# Reading the interface of a GrdX minibinder

The binder covers a surface of GrdX, from Zhaonella formicivorans, made up mainly of two loops and a helix that mixes hydrophobic and acidic side chains. The binder itself has 79 residues and four helices.

Target sequence: MNTRCITNNPLVIKKGLPNIEPVDGNILSVLLAVESEILKGFKLLSHPMSSSIRPDIGPYKTILLSADAGDVDPESMHIIYSSIEYTENLLKNNTGAHWSKESLEDFQFIDLDIIQNFI

Starting binder: DKEEKIRKRFQEFQEIIMNDPKLYSFIEEALKEDKYDEKSIDKYVKKLQKQYGDLIGNDPKEFKRVFLYALTLIFQINN

A model of the two together, with the target as the first chain:
Amino acid sequence: MNTRCITNNPLVIKKGLPNIEPVDGNILSVLLAVESEILKGFKLLSHPMSSSIRPDIGPYKTILLSADAGDVDPESMHIIYSSIEYTENLLKNNTGAHWSKESLEDFQFIDLDIIQNFI
Amino acid sequence: DKEEKIRKRFQEFQEIIMNDPKLYSFIEEALKEDKYDEKSIDKYVKKLQKQYGDLIGNDPKEFKRVFLYALTLIFQINN
């Protein structure tokens, strides 16, 4: 396993693979956890905004990081800070949708479908 | 089994969207919505079923699921 997988998606977590690192909380919680790892020298292997559903539509996010740390990557830092700022602004203006259990499950499958070939 | 069935349906629907410019444009227009919730999604699902029901199928739960997938897919392509 050459990647780390940071996710709040129950279906991804249920896979039980050793490279899966669960996060409790919303999309912002996932982004903040990823930011902490980038500061330790791990690189983004996927763009946080292009790897899943629009943040104000779906509550799940799965982000891939390098397995090995190096020097802090400036591009990863720029991307994660921009993603956090975008998400904070979006959540401030849209207090989050109240989704049915069925829709939440659908969002989980959609997120899993996007990432499953990489985990 | 359920996961595999859903994935296969997503793949089929992706092919439909990519080969139908009117359907693609409908999804793009839906992405311009300022605020999304269950009610707004259901509104677009009803409009889509009225216009494209024969193409996509008529199981309401499955139809809604593939619509949510389409929003995600087109959002990724556009960003």
């Amino acid at each position: 396993m050459n990647t780390r997988c940071i996710t709040n998606n129950p279906l991804v977590i249920k896979k039980g693979l050793p490279n899966i690192e669960p996060v409790d909380g919303n999309i912002l919680s996932v982004l903040l956890a990823v930011e902490s790892e980038i500061l330790k020298g791990f690189k983004l292997l996927s763009h946080p905004m292009s790897s899943s559903i629009r943040p104000d539509i779906g509550p799940y996010k799965t982000i891939l990081l390098s397995a090995d740390a190096g020097d802090v990557d400036p591009e990863s830092m720029h991307i994660i800070y921009s993603s956090i700022e975008y998400t904070e602004n979006l959540l401030k203006n849209n207090t989050g949708a109240h989704w049915s259990k069925e829709s939440l499950e659908d969002f989980q499958f959609i997120d899993l479908d996007i990432i499953q070939n990489f985990i | 089994d359920k996961e595999e069935k859903i994935r296969k349906r997503f793949q089929e629907f992706q092919e439909i969207i990519m080969n139908d410019p009117k359907l693609y444009s409908f999804i793009e227009e839906a992405l311009k919505e300022d605020k999304y919730d269950e009610k707004s999604i259901d509104k677009y699902v009803k409009k889509l079923q009225k216009q494209y029901g024969d193409l996509i199928g008529n199981d309401p739960k499955e139809f809604k699921r593939v619509f949510l997938y389409a929003l995600t897919l087109i959002f990724q392509i556009n960003n």

All structures and binding effects described here are computed predictions, not measurements. Each mutant is built on the incumbent, the best design so far, and compared with it. Edited positions belong to the binder, and the residues they touch belong to the target.

## The helix around F109

Problem: F10 packs against F109, I110 and D113, and L31 makes a backbone hydrogen bond to R54. What follows from F to Y at position 10 and L to F at position 31?

Solution: Predicted affinity falls. F31 keeps the bond and adds packing on R54, but Y10 finds no steady partner, and binder K2 loses E105 and F109. The added hydroxyl may unsettle helix 1.

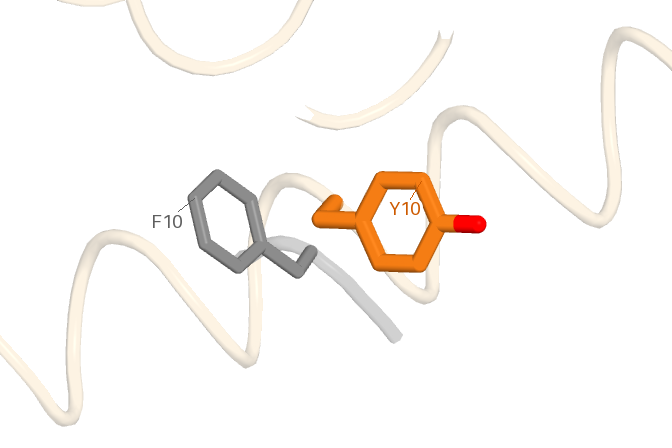
F to Y at position 10, old binder overlaid on the new pose, with old side chains gray, new ones orange and target residues blue, though none is near enough to draw here. Only one of the repeated predictions is pictured each time, with dashes for its possible hydrogen bonds; the text goes by what most predictions agree on, which may be fewer bonds.

Problem: K2 pairs with E105 and touches F109, L68 rests on F107, and Y69 on I110. How does a mutant fare with K to W at position 2, L to W at position 68 and Y to N at position 69?

Solution: The predicted loss is large. No reliable pose emerges, so the new contacts are unknown. Crowding at 68 and lost packing at 69 are plausible causes.

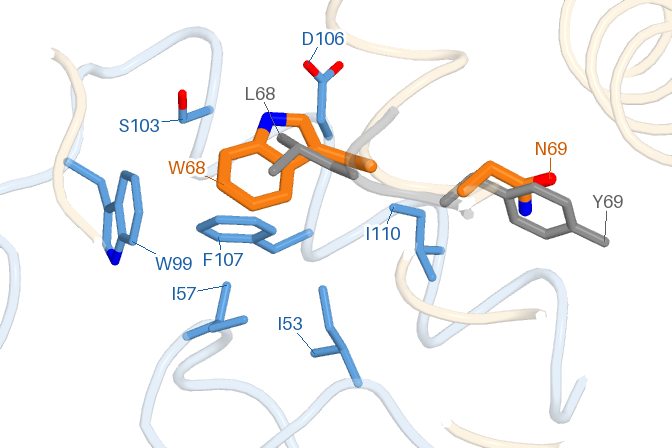
L to W at position 68 and Y to N at position 69, with target W99, F107 and I110.

## The W99 loop and the K15 edge

Problem: D34 grazes R54 and D56, while E38 packs on W99 and hydrogen bonds to S100 and S103. What do D to W at position 34 and E to Q at position 38 do?

Solution: Predicted affinity falls sharply. W34 only brushes I57 and W99. Q38 keeps W99 and S103 but loses S100, perhaps because an amide accepts hydrogen bonds less well than a carboxylate. Two backbone bonds to R54 also disappear.

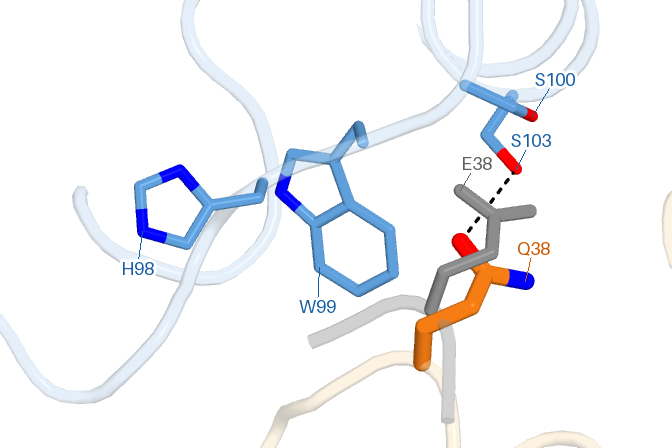
E to Q at position 38, with target W99, S100 and S103.

Problem: E38 bonds to S100 and S103, and K64 hardly reaches S103. What comes of E to D at position 38 and K to R at position 64?

Solution: A predicted gain makes this mutant the incumbent. D38 preserves the hydrogen bonds and adds packing on S100, while R64 bonds to S103. The shorter acid may fit more snugly, though either edit could be responsible.

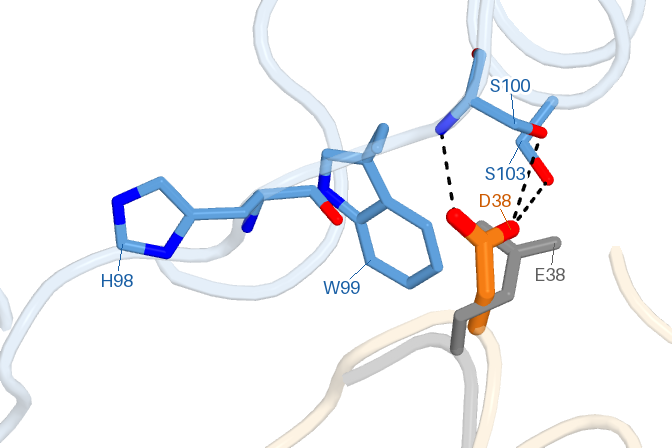
E to D at position 38, with target W99, S100 and S103.

Problem: E3 forms a salt bridge with K15 and packs on F109 and L112; D34 now skims D56 and N94. What happens with E to R at position 3 and D to I at position 34?

Solution: This mutant suffers a large predicted loss. I34 packs on I57, but R3 keeps only F109, and binder F10 loses I110 and D113. A positive charge near K15 probably repels that end of helix 1.

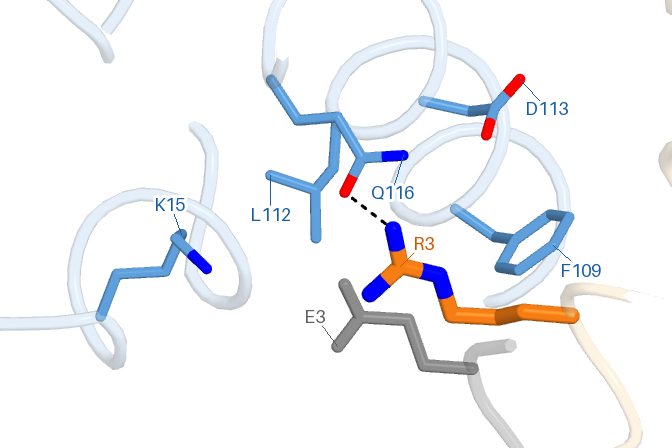
E to R at position 3, with target K15, F109 and L112.

Problem: E3 touches K15, F109 and L112, and D37 only grazes W99. What about E to L at position 3 and D to L at position 37?

Solution: Predicted affinity falls. L37 gains H98, while L3 retains F109 alone. Leucine offers K15 no complementary charge, which may outweigh the new packing.

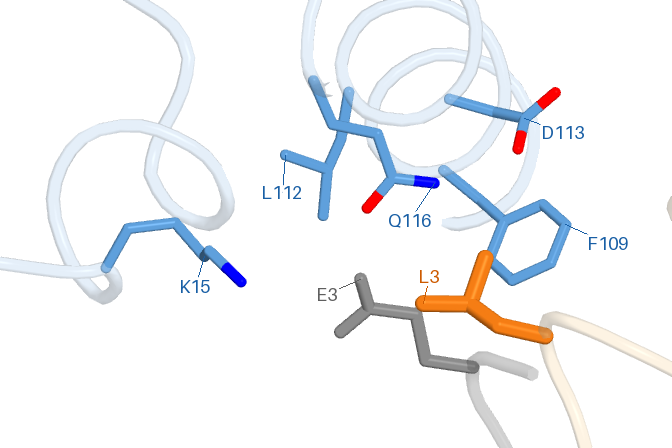
E to L at position 3, with target K15, F109 and L112.

## The R54 loop and its neighbours

Problem: Y36 lies against R54, I57 and W99, and Q76 hydrogen bonds to the S50 backbone. What is the effect of Y to F at position 36 and Q to I at position 76?

Solution: Predicted affinity rises greatly, and both edits are carried forward. F36 keeps I57 and W99, I76 packs on S51, S52 and I114, and binder D34 gains a backbone bond to R54. Both edits remove polar groups, suggesting that nonpolar packing suits this region.

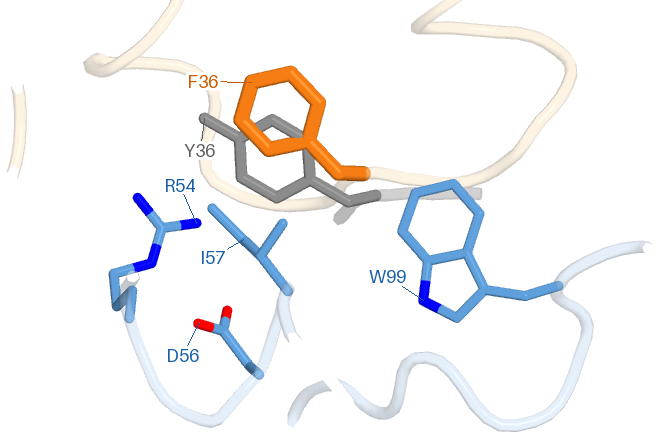
Y to F at position 36, with target R54, I57 and W99.

Problem: E33 makes a backbone bond to R54, and D38 engages W99, S100 and S103. How do E to Q at position 33 and D to S at position 38 compare?

Solution: Predicted affinity holds about level, and the incumbent stays. Q33 scarcely meets R54. S38 loses S103 but bonds to the backbones of H98 and S100, so a small polar residue can apparently replace the acid.

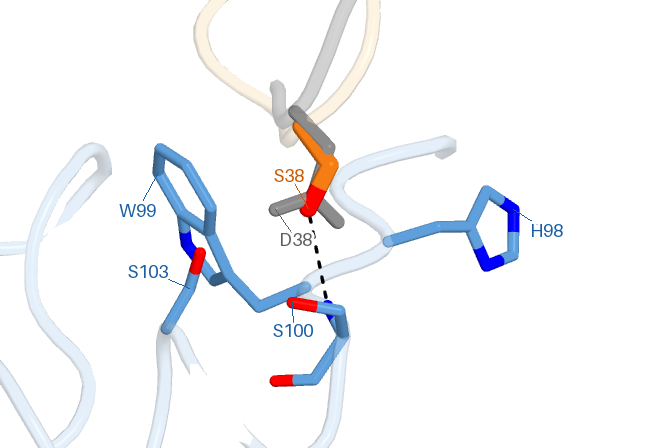
D to S at position 38, with target H98, S100 and S103.

Problem: K2 contacts E105 and F109, and F75 packs on I53 and R54. Where do K to Y at position 2 and F to D at position 75 lead?

Solution: The result is a predicted loss. Y2 has no lasting contact. D75 keeps I53 and bonds to the R54 backbone, which seemingly cannot make up for losing a ring and the E105 salt bridge.

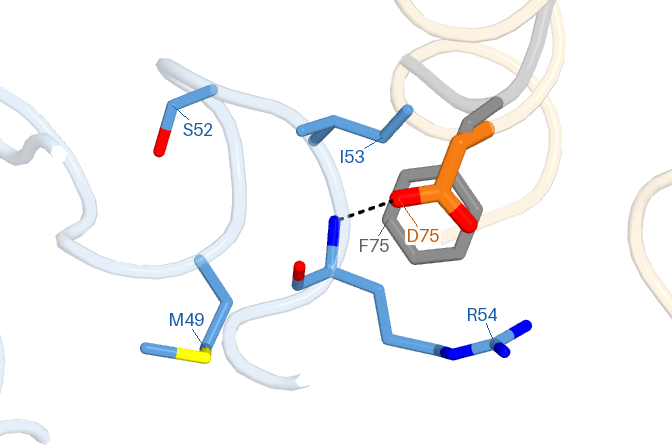
F to D at position 75, with target I53 and R54.

Problem: E3 pairs with K15, I6 packs on F109, and E33 bonds to R54. What results from E to R at position 3, I to M at position 6 and E to I at position 33?

Solution: Predicted affinity falls steeply. R3 and M6 touch only F109, I33 barely reaches R54, and binder R7 loses Q116. Repulsion from K15 is again a suspect, although arginine is never tried alone.

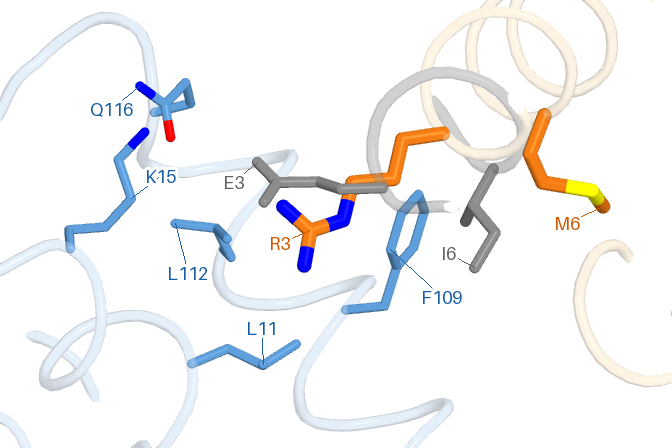
E to R at position 3 and I to M at position 6, with target K15 and F109.

Problem: F36 touches I57 and W99, F75 touches I53 and R54, and N79 has no steady partner. How does the design respond to F to V at position 36, F to W at position 75 and N to Q at position 79?

Solution: Predicted affinity rises, giving a new incumbent. V36 keeps only I57, Q79 stays free, and W75 spreads across S52, I53 and R54. The broader ring may offset the loss of two backbone bonds to R54.

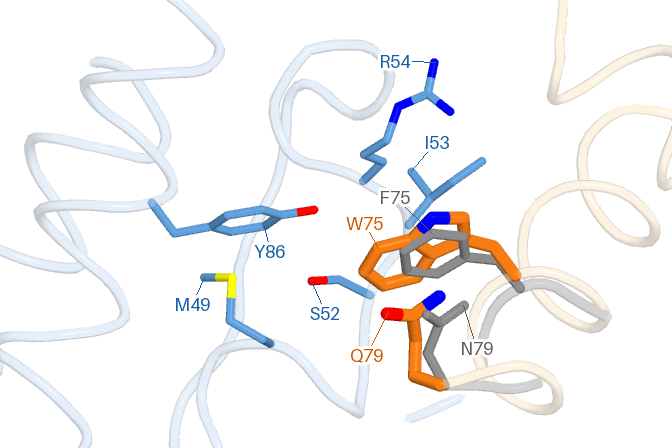
F to W at position 75 and N to Q at position 79, with target S52, I53 and R54.

## Helix 1 and the surrounding positions

Problem: Neither E15 nor E28 of the binder steadily touches the target. What do E to Q at position 15 and E to D at position 28 bring?

Solution: They bring a predicted loss. Neither new residue makes contact, so the interface offers no direct explanation. Binder K2, R7 and F10 each lose a partner, hinting at a shift of helix 1.

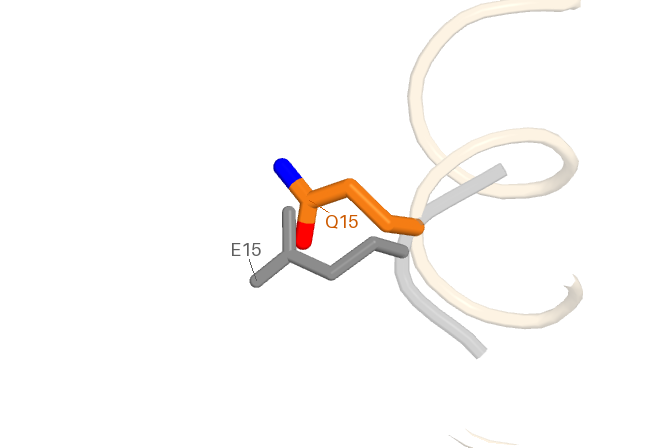
E to Q at position 15, old binder overlaid on the new pose, with no target residue near enough to draw.

Problem: I6 rests on F109, D38 on W99 and S100, and E62 lacks a steady contact. What follows from I to M at position 6, D to E at position 38 and E to D at position 62?

Solution: Predicted affinity falls. M6 keeps F109 and D62 stays free. E38 retains the hydrogen bonds but gives up packing on S100, consistent with a preference for a shorter side chain.

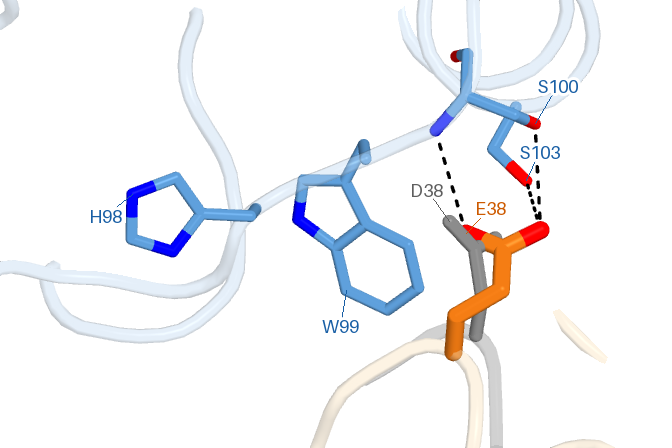
D to E at position 38, with target W99, S100 and S103.

Problem: F10 packs on F109, I110 and D113, while E12 has no regular partner. What happens with F to M at position 10 and E to V at position 12?

Solution: There is little predicted change, and neither edit is kept. M10 and V12 make no steady contact, and binder E3 loses its bridge to K15. Binder R65 and Y69 pick up F109, possibly compensating.

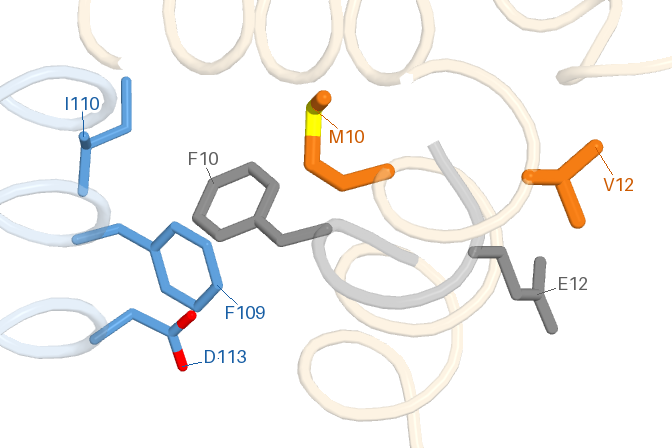
F to M at position 10 and E to V at position 12, with target F109, I110 and D113.

Problem: I6 and F10 share F109, and L31 bonds to R54. How does a mutant fare with I to E at position 6, F to K at position 10 and L to Q at position 31?

Solution: A large predicted loss follows. K10 forms a salt bridge with D113, but E6 hardly touches F109 and Q31 hardly touches R54. Placing charges against a hydrophobic patch probably costs more than the bridge returns.

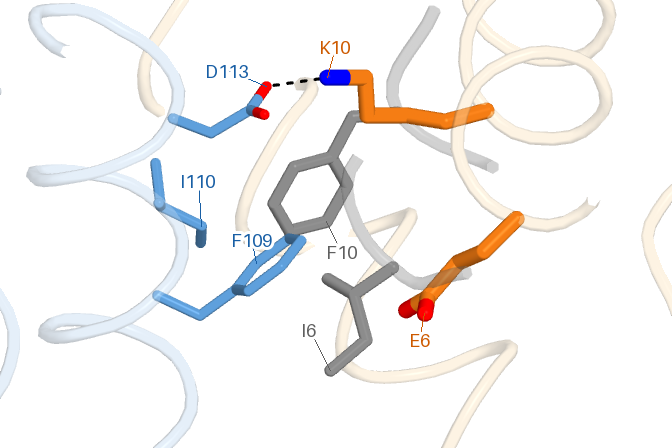
F to K at position 10 and I to E at position 6, with target F109, I110 and D113.

Problem: E3 reaches K15, F109 and L112, and F10 covers F109, I110 and D113. What comes of E to D at position 3 and F to M at position 10?

Solution: Predicted affinity is essentially unchanged, so the incumbent remains. D3 touches only F109 and M10 nothing steadily, while binder R65 and Y69 again take up F109. The K15 bridge appears dispensable here, where position 3 stays acidic.

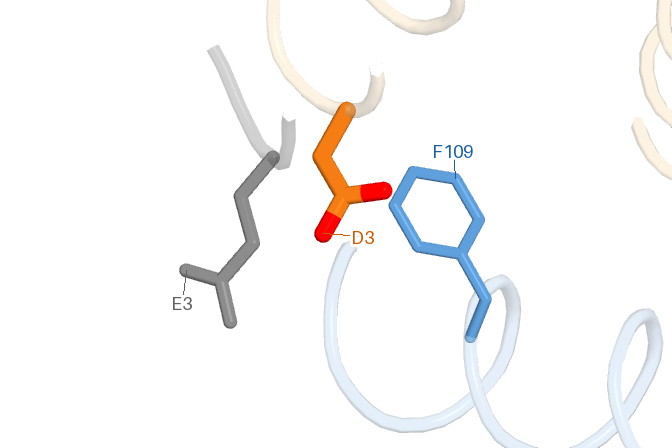
E to D at position 3, old binder overlaid on the new pose, with target F109.

Problem: E3 pairs with K15, and L68 packs on S103, D106 and F107. What is the effect of E to F at position 3 and L to M at position 68?

Solution: Predicted affinity falls. F3 keeps only F109, and M68 loses D106. Removing the acid near K15 may matter again, as may the loss of leucine's branched shape.

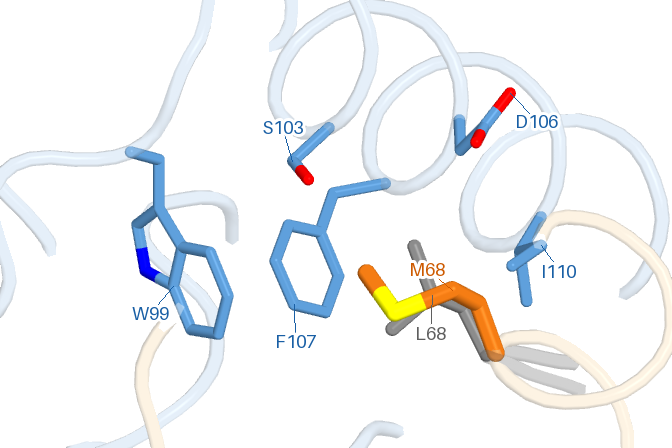
L to M at position 68, with target S103, D106 and F107.

## The whole interface

The best design is the mutant that introduces W75. It carries V36, D38, R64, W75, I76 and Q79, with a confidently modelled interface and a large predicted gain over the start.

Final binder: DKEEKIRKRFQEFQEIIMNDPKLYSFIEEALKEDKVDDKSIDKYVKKLQKQYGDLIGNDPKEFRRVFLYALTLIWIINQ

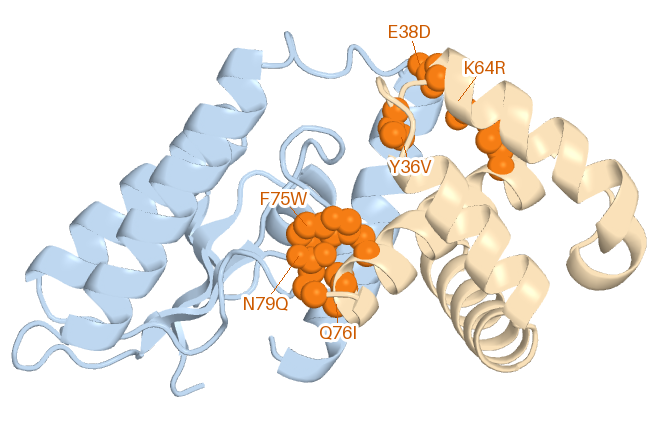
The final complex, target pale blue and binder pale orange, with side chains that differ from the start as orange spheres.

Every mutant combines edits, so individual preferences remain inferences. Along the target helix, the predictions favor nonpolar residues at binder positions 6 and 10 over F109, with leucine at 68 on F107 and tyrosine at 69 on I110. Around these, K2 pairs with target E105, R65 with D106 and R7 with D113, and position 3 does best with an acid near K15.

At the target's S100 and S103, they favor a short polar residue at position 38, aspartate or serine, with arginine at 64. Against the loop from S50 to I57, they favor a large aromatic at 75 and nonpolar side chains at 36 and 76.

The predictions argue against arginine or hydrophobic residues at position 3, charges at 6, 10 or 75, glutamine at 38, and giving up the lysine at 2 for an aromatic.